Scientist: A proline in a loop of the target, a bacterial DUF2442 domain-containing protein, nestles against aromatic rings of our nanobody.

The target is: MKWQEWTSAADNASLWQGREEKGLLKAEHLSDYVLRLWFQDGLDVSLYELDFYPLVVEENPGGVFAPLKDKERFQQVRGEYALIWPNPETGAYDEHAIDIAPECVRFFCERYGNPLKVAEKRMAPS

The starting nanobody is: QVQLQESGGGLVMTGGSLRLSCAVSGRFFFLYIIAWFRQAPGKEREFVSGMRVASGRTYSADSVKDRFTISRDKTKNTVYLQMNSLKPEDTAVYYCAAAFASSRRYLTSPSEVDYWGQGTQVTVSS

Predicted structure:
């Protein structure tokens, strides 16, 4: 079931719009808790900058992000489909690594992020 | 912290319908998987139906997929379980459950749950 087909007309324009094959292509740490994020949108790439301080430090659901309050750990992020940080116990990107699902990252970017224009020759993913 | 409050339970005759509600507190409602579990006397909690809130994608246990529908109201941070064609075997305490939406989580096992509601009784009489 697509998101748009379920939601009311008033909500459709501001919500995630059926980009099932789309995922996060790349994440780049800029400073503190700020990431630059690239998403695949059909043939185009969408680019955002987003401050994760409200999610990681303030909300911290279930305490999941407690290790990432350490900024050196936060900057070890990868964005290869989901946002992922190393397992705080092993240091590896394993099955217990801290991650955020791509649909959540995209929704959070669209709601709270700063969209950027992609320069054709300087902003190619990967 | 996320808090979950169920409502809408009660006594209903076989073949009847009920709609359960789960009010979800917290700033980032869309970052969660919300699911319904149920527990009949002497049984373990079992998965009923779940939703990845950001995408709106839903899934249900085979035993209820033709009769129960999970939905949400984005304006109220509320998830609903519409239960139709109720049977005596649907009698249980129904729990709303939440977990942060990581890419590897589906929230179909009680062990994956980060937050539980207090439960609402559903009784289906002959």
């Amino acid at each position: 079931m697509k998101w748009q087909e379920w939601t009311s007309a008033a909500d459709n324009a501001s919500l995630w719009q059926g980009r099932e094959e789309k995922g996060l292509l790349k994440a780049e740490h800029l400073s503190d808790y700020v990431l630059r994020l690239w998403f695949q949108d059909g043939l185009d790439v969408s680019l955002y900058e987003l401050d994760f301080y409200p999610l990681v430090v303030e909300e911290n659901p279930g305490g999941v992000f407690a290790p990432l309050k350490d900024k050196e750990r936060f900057q070890q992020v990868r964005g290869e489909y989901a946002l992922i940080w190393p397992n705080p116990e092993t240091g590896a990107y394993d099955e217990h690594a801290i991650d955020i699902a791509p649909e959540c990252v995209r929704f959070f970017c669209e709601r709270y992020g700063n969209p950027l224009k992609v320069a054709e020759k300087r902003m190619a993913p990967s | 912290q996320v808090q979950l409050q169920e409502s809408g339970g009660g006594l209903v005759m076989t073949g009847g319908s009920l709609r359960l509600s789960c009010a979800v507190s917290g700033r980032f409602f869309f970052l969660y998987i919300i699911a319904w579990f149920r527990q009949a006397p002497g049984k373990e909690r079992e998965f009923v139906s779940g939703m990845r809130v950001a995408s709106g994608r839903t899934y249900s246990a085979d035993s209820v997929k033709d009769r129960f529908t999970i939905s949400r109201d984005k304006t109220k941070n509320t998830v609903y379980l519409q239960m139709n064609s109720l049977k005596p075997e649907d009698t249980a305490v129904y729990y709303c459950a939440a977990a942060f939406a990581s890419s590897r989580r589906y929230l179909t096992s009680p062990s994956e749950v980060d937050y539980w509601g207090q439960g609402t009784q559903v009784t289906v009489s002959s």

Numbering runs sequentially along each chain, not by an antibody scheme. What surrounds that proline?

Colleague: That is the target's Pro61, near its hydrophobic Leu55, Phe65 and Phe107 and its acidic Glu58, Asp99 and Glu103. Every structure and outcome here is computed, not measured. Each candidate carries swaps in the binder and is compared with the parent sequence, the best so far.

Scientist: Phe30Ile+Ser55Thr and the parent bind about equally. True or false?

Colleague: False, it is predicted to bind worse. In the parent, CDR1's Phe30 lies against the target's Phe107, and CDR2's Ser55 against its Glu103. Both replacements branch near the backbone and may fit awkwardly, but no reliable pose emerges to tell us.

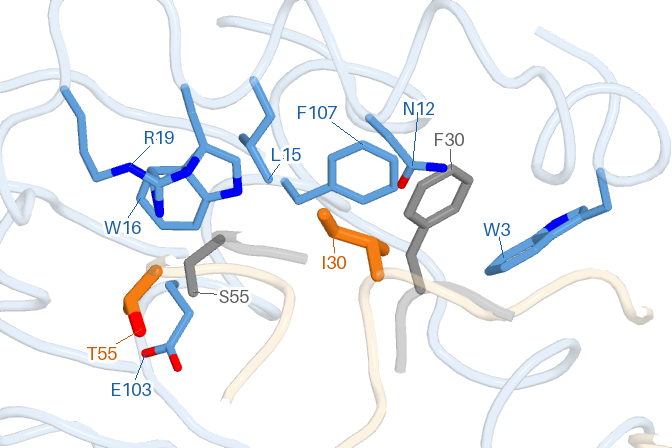
Phe30Ile+Ser55Thr near the target's Trp16, Glu103 and Phe107, with old side chains gray, new ones orange and target residues blue. Dashes in these pictures mark polar contacts in a single prediction; the text follows the consensus of the predictions, so the two can differ.

Scientist: Is Tyr32Gly+Val53Phe a stronger binder?

Colleague: No, it is predicted to be far weaker. Glycine removes the CDR1 ring resting on the target's Pro61, while phenylalanine adds bulk at a CDR2 position with no consistent contact. Either could hurt, and the pose is too uncertain to choose.

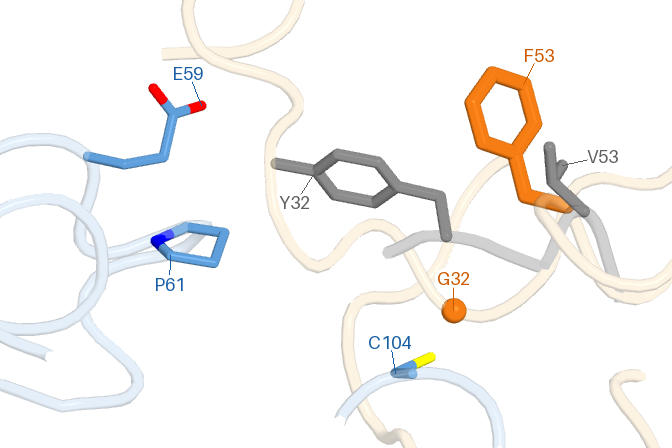
Tyr32Gly+Val53Phe laid onto the parent's pose, with the target's Glu59, Pro61 and Cys104.

Scientist: Should Arg52Asn+Ser102Ala keep, gain or lose binding?

Colleague: It is expected to lose a great deal, with no dependable pose. CDR2's Arg52 forms a salt bridge with the target's Glu103, which neutral asparagine cannot reproduce. CDR3's Ser102 only grazes the target's Asp99 and Ala101, so I suspect the lost charge, though the swaps come together.

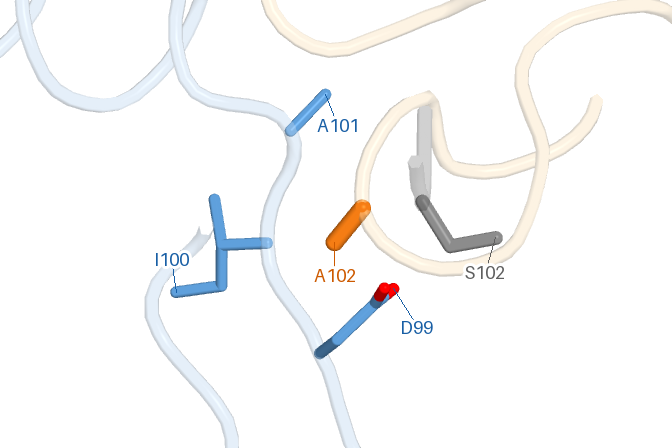
Ser102Ala laid onto the parent's pose, beside the target's Asp99, Ile100 and Ala101.

Scientist: Does Ala99Gly+Phe100Tyr, in CDR3, make the binder stickier?

Colleague: Yes, stickier in the prediction, and it becomes the parent sequence. Phe100 touches the target's Pro61, Phe65 and Ile100, whereas Tyr100, in a shifted pose, meets its Val64 and Phe65. The binder's Leu31 also trades the target's Leu55 for Phe108. Position 99 has no steady contact either way, but glycine's flexibility may help the ring settle. Neither swap earns the credit alone.

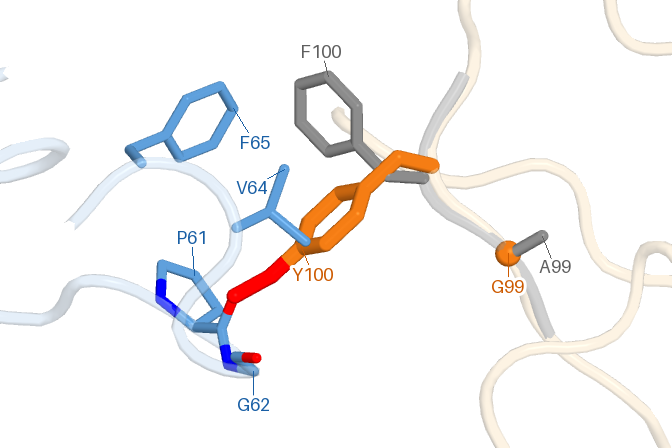
Ala99Gly+Phe100Tyr near the target's Pro61, Val64 and Phe65, with the old binder laid onto the new pose.

Scientist: Could Phe30Pro+Ser103Thr give a tighter hold?

Colleague: No, the modelled hold stays similar, so the parent stays too. Pro30 keeps the target's Phe107 and adds its Trp6. In CDR3, Thr103 preserves serine's hydrogen bonds to the target's Asp99 and reaches its Tyr81. However, the binder's Leu31 and Arg104 give up contacts, so gains and losses may cancel.

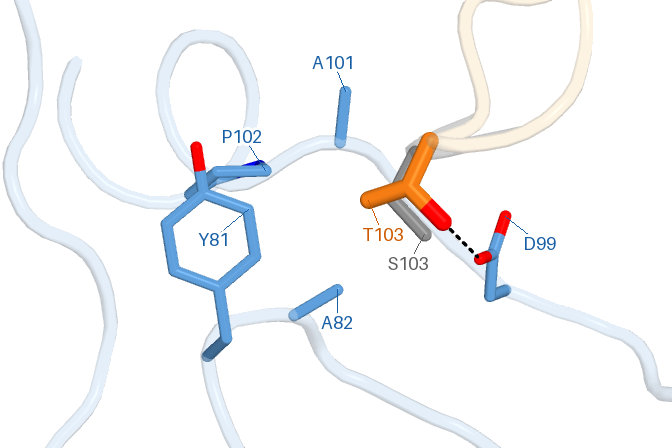
Ser103Thr by the target's Tyr81 and Asp99, with the old binder laid onto the new pose.

Scientist: Would Ser55Thr+Ser103Arg make binding worse or better?

Colleague: Worse, by the prediction. Thr55 still touches the target's Glu103, and Arg103 forms a salt bridge with its Asp99 while lying against its Ala82 and Ile84. But the pose moves, and the binder's Arg27 loses its salt bridge to the target's Glu59. One charge pair may come at the cost of another.

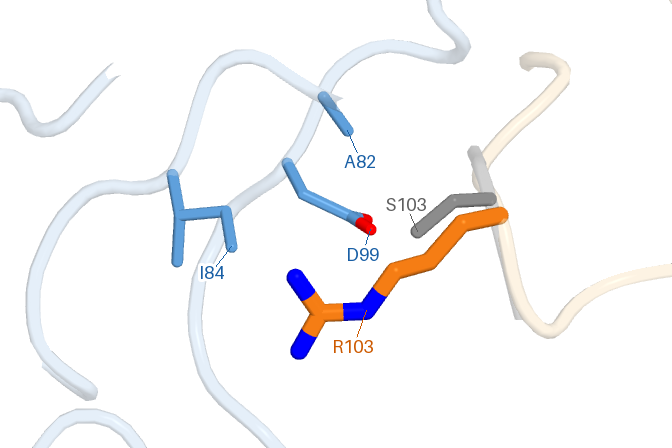
Ser103Arg by the target's Ala82, Ile84 and Asp99, with the old binder laid onto the new pose.

Scientist: Tyr100Arg binds about as well as the parent. True or false?

Colleague: False, predicted binding is far worse, and no pose is trustworthy. Tyrosine's ring sits on the target's Val64 and Phe65. That greasy patch is presumably a poor home for a flexible, charged side chain, even on a target with so many acidic residues.

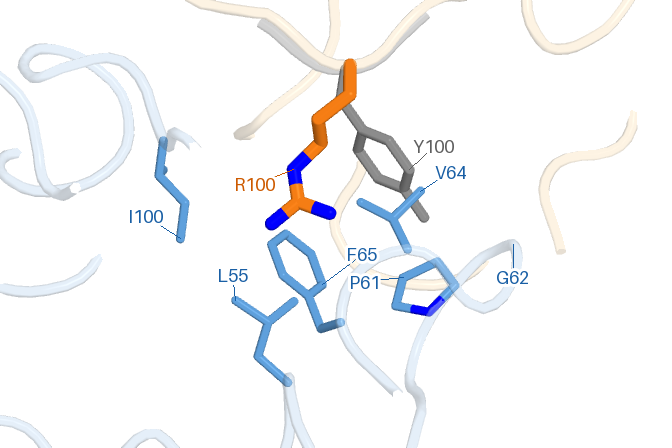
Tyr100Arg laid onto the parent's pose, among the target's Pro61, Val64, Phe65 and Ile100.

Scientist: Is Tyr100Leu+Ser102Val stronger?

Colleague: No, it is computed to be much weaker. Leu100 touches the target's Pro61 but leaves its Val64 and Phe65, while Val102 stays against its Asp99, as serine does. The binder's Arg27 again lets go of the target's Glu59. Hydrophobicity alone seems insufficient at position 100, though valine may share the blame.

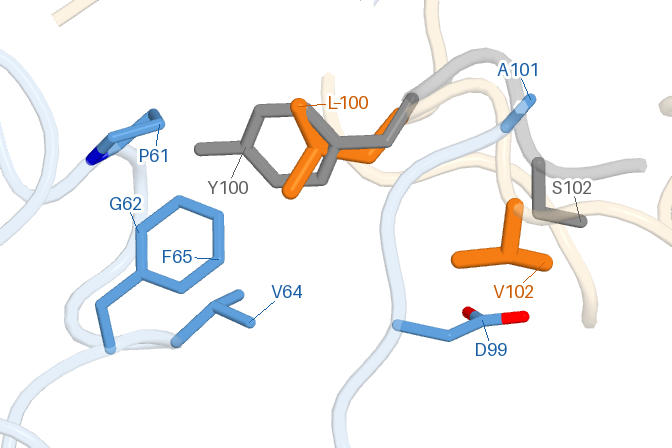
Tyr100Leu+Ser102Val with the target's Pro61, Val64, Phe65 and Asp99.

Scientist: Is Ser55Glu+Ser102Thr expected to keep, gain or lose binding?

Colleague: Likely to keep it, without displacing the parent. Thr102 retains serine's contact with the target's Asp99, and the binder's Phe30 picks up the target's Trp6. Glu55 still touches the target's Glu103, now bringing like charges together. The contacts don't show why that is tolerated.

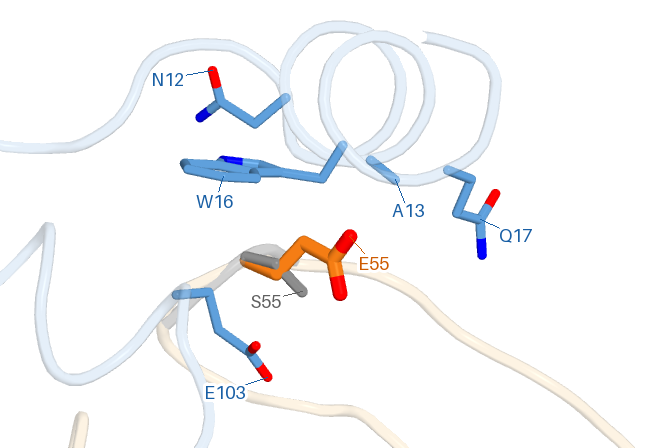
Ser55Glu near the target's Asn12, Trp16 and Glu103, with the old binder laid onto the new pose.

Scientist: Does Ala54His+Tyr100Phe make it stickier?

Colleague: No, far less sticky in the prediction, with no credible pose. CDR2's small Ala54 fits against the target's Glu103 and Cys104, where histidine may be too bulky. Phe100 also drops the hydroxyl from the ring at the target's Val64 and Phe65, so the causes are entangled.

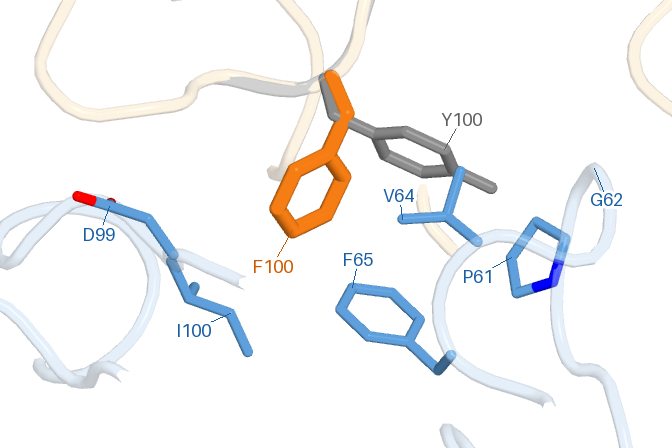
Tyr100Phe laid onto the parent's pose, near the target's Val64, Phe65 and Asp99.

Scientist: Could Arg52Phe+Tyr100Phe tighten the hold?

Colleague: No, the modelled hold is much looser. Phe52 touches the target's Glu103 but cannot replace arginine's salt bridge. Phe100 leaves the target's Val64 and spreads over its Leu55, Pro61, Phe65 and Ile100. That extra packing apparently cannot offset the losses, which include the binder's Arg27 pairing with the target's Glu59.

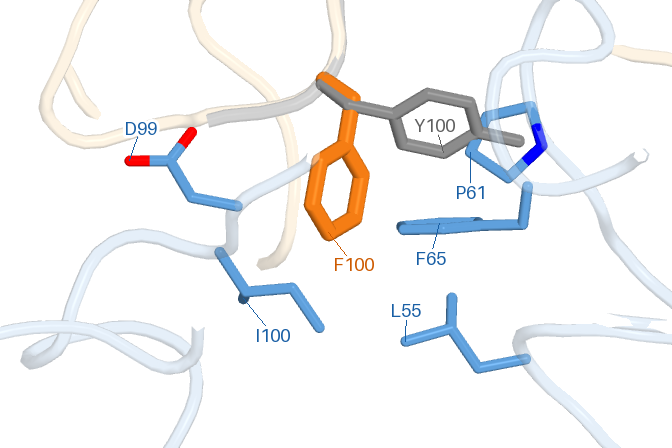
Tyr100Phe among the target's Leu55, Pro61, Phe65 and Ile100, with the old binder laid onto the new pose.

Scientist: Would Phe30Leu be worse or better?

Colleague: Worse, as computed. Leucine still meets the target's Phe107, and the binder's Ala54 now does too, so no lost contact explains it. Perhaps a branched chain fits that aromatic face less well than a ring.

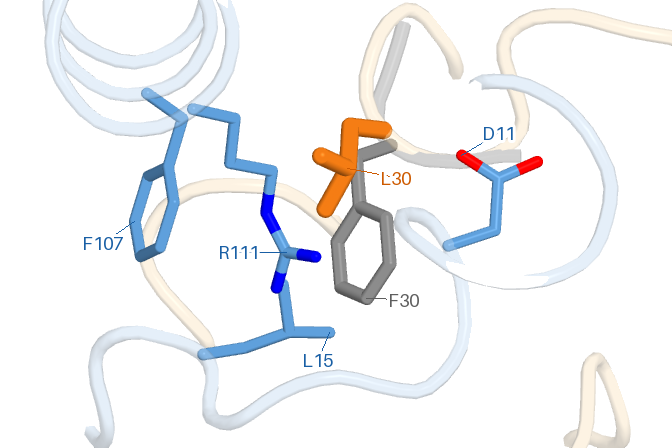
Phe30Leu near the target's Leu15, Phe107 and Arg111, with the old binder laid onto the new pose.

Scientist: Ser102Arg and the parent bind about equally. True or false?

Colleague: False, it is predicted to bind better and becomes the parent sequence. Serine simply rests against the target's Asp99. Arginine adds a salt bridge there and hydrogen bonds to the backbone of the target's Glu95 and Ala97. Its length and positive charge plausibly suit this acidic stretch.

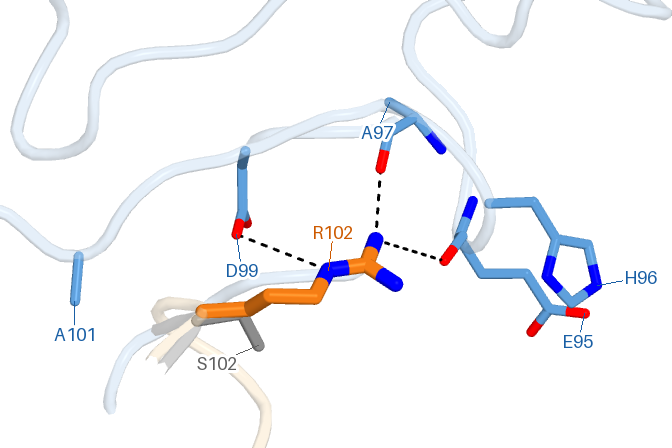
Ser102Arg with the target's Glu95, Ala97 and Asp99.

Scientist: Is Phe30Pro+Arg102Ser a stronger binder?

Colleague: Yes, predicted stronger, and it takes over as the parent sequence. Ser102 gives up arginine's salt bridge and backbone partners but hydrogen-bonds to the target's Asp99. Pro30 extends from the target's Phe107 to its Trp6 and Phe108, and the binder's Arg27, Phe28 and Phe29 reach the target's Glu5, Trp3 and Trp6, respectively.

Only proline distinguishes this candidate from the parent before Ser102Arg, so it accounts for the net gain, perhaps by shaping CDR1. That suggests Ser103Thr masked its benefit earlier.

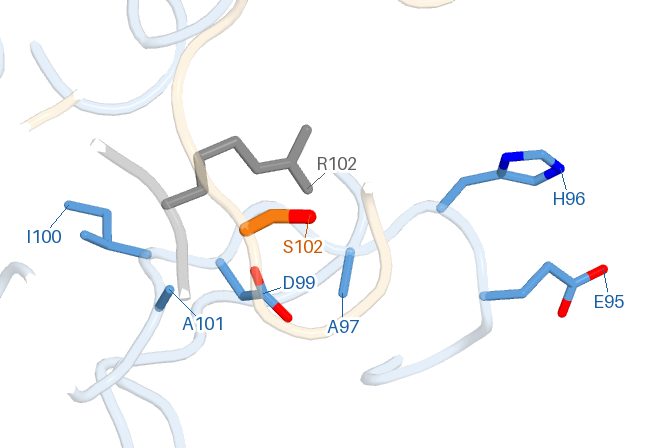
Arg102Ser beside the target's Glu95, Ala97 and Asp99.

Scientist: Should Pro30Phe+Ala54Val keep, gain or lose binding?

Colleague: It is likely to lose heavily. Phe30 retains only the target's Phe107, and the binder's Arg27 and Phe29 release the target's Glu5 and Trp6. Val54 keeps the target's Glu103 but exchanges its Cys104 for Phe107. Undoing proline probably costs something, and valine's bulk may add to it.

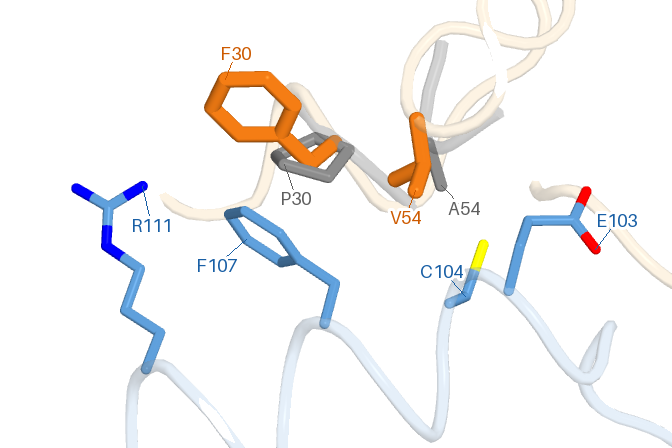
Pro30Phe+Ala54Val near the target's Glu103, Cys104 and Phe107, with the old binder laid onto the new pose.

Scientist: Does Leu31Trp make it stickier?

Colleague: No, it is modelled as much less sticky. Leucine sits among the target's Leu55, Pro61 and Phe108. Tryptophan reaches on to its Phe65 and Ile100 but leaves Pro61, as do the binder's Tyr32 and Tyr115. The large ring seems to disrupt its neighbours' packing.

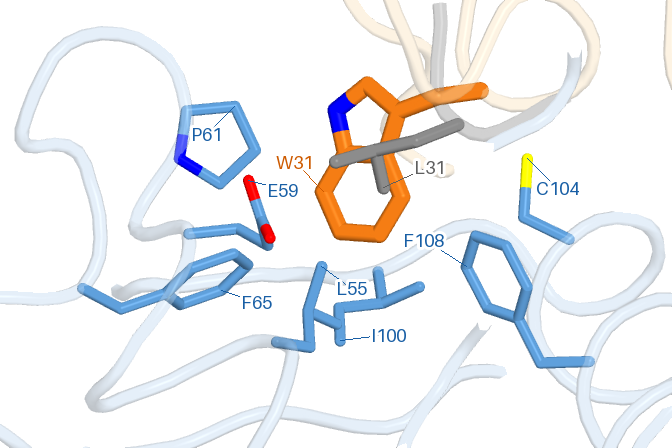
Leu31Trp among the target's Leu55, Pro61, Phe65, Ile100 and Phe108.

Scientist: Could Phe29Met+Ala54Phe give a tighter hold?

Colleague: No, a far looser one is predicted. Met29 loses phenylalanine's contact with the target's Trp6. Phe54 adds the target's Phe107 to alanine's contacts, but the pose shifts and the binder's Tyr32 leaves the target's Glu59 and Pro61. Lost ring packing and crowding could both contribute.

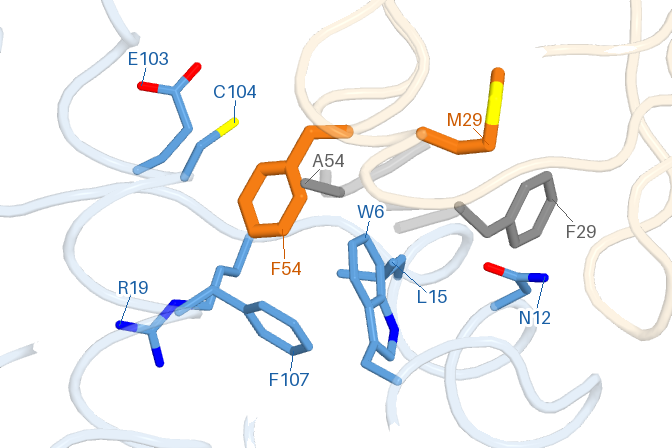
Phe29Met+Ala54Phe with the target's Trp6, Glu103, Cys104 and Phe107.

Scientist: Which design comes out best overall?

Colleague: The one carrying Phe30Pro+Ala99Gly+Phe100Tyr. It is predicted to bind far better than the start, with a confidently modelled interface.

Its sequence is: QVQLQESGGGLVMTGGSLRLSCAVSGRFFPLYIIAWFRQAPGKEREFVSGMRVASGRTYSADSVKDRFTISRDKTKNTVYLQMNSLKPEDTAVYYCAAGYASSRRYLTSPSEVDYWGQGTQVTVSS

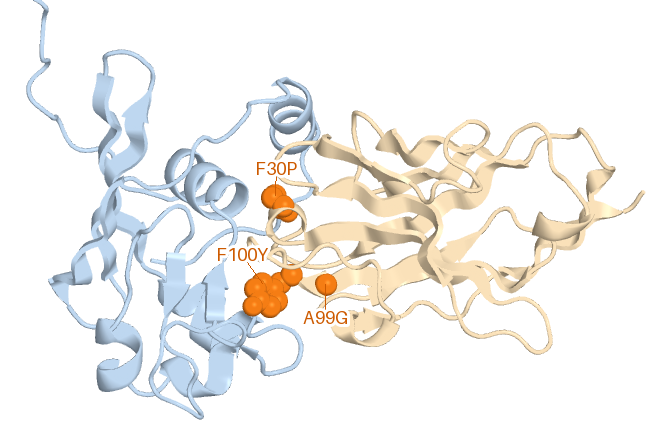
The final complex, with the target pale blue, the binder pale orange and side chains that differ from the start as orange spheres.

Scientist: So what does this target want from a binder?

Colleague: The predictions favor a closely fitted hydrophobic CDR1: proline at 30 against the target's Trp6, Phe107 and Phe108, leucine at 31, and aromatic rings at 28, 29 and 32. In CDR3 they favor Gly99 together with Tyr100, whose ring covers the target's Pro61, Val64 and Phe65.

Around that core, the binder's Arg27 and Arg52 pair with the target's Glu58 and Glu103, while serines at 102 and 103 hydrogen-bond to its Asp99. Arginine at 102 also helps in the predictions, but is untested alongside Pro30.

They argue against tryptophan at 31 and arginine at 100. Enlarging Ala54 or replacing Arg52 also looks costly, though those swaps always come paired with others. Above all, distrust an added contact that pulls its neighbours off the target.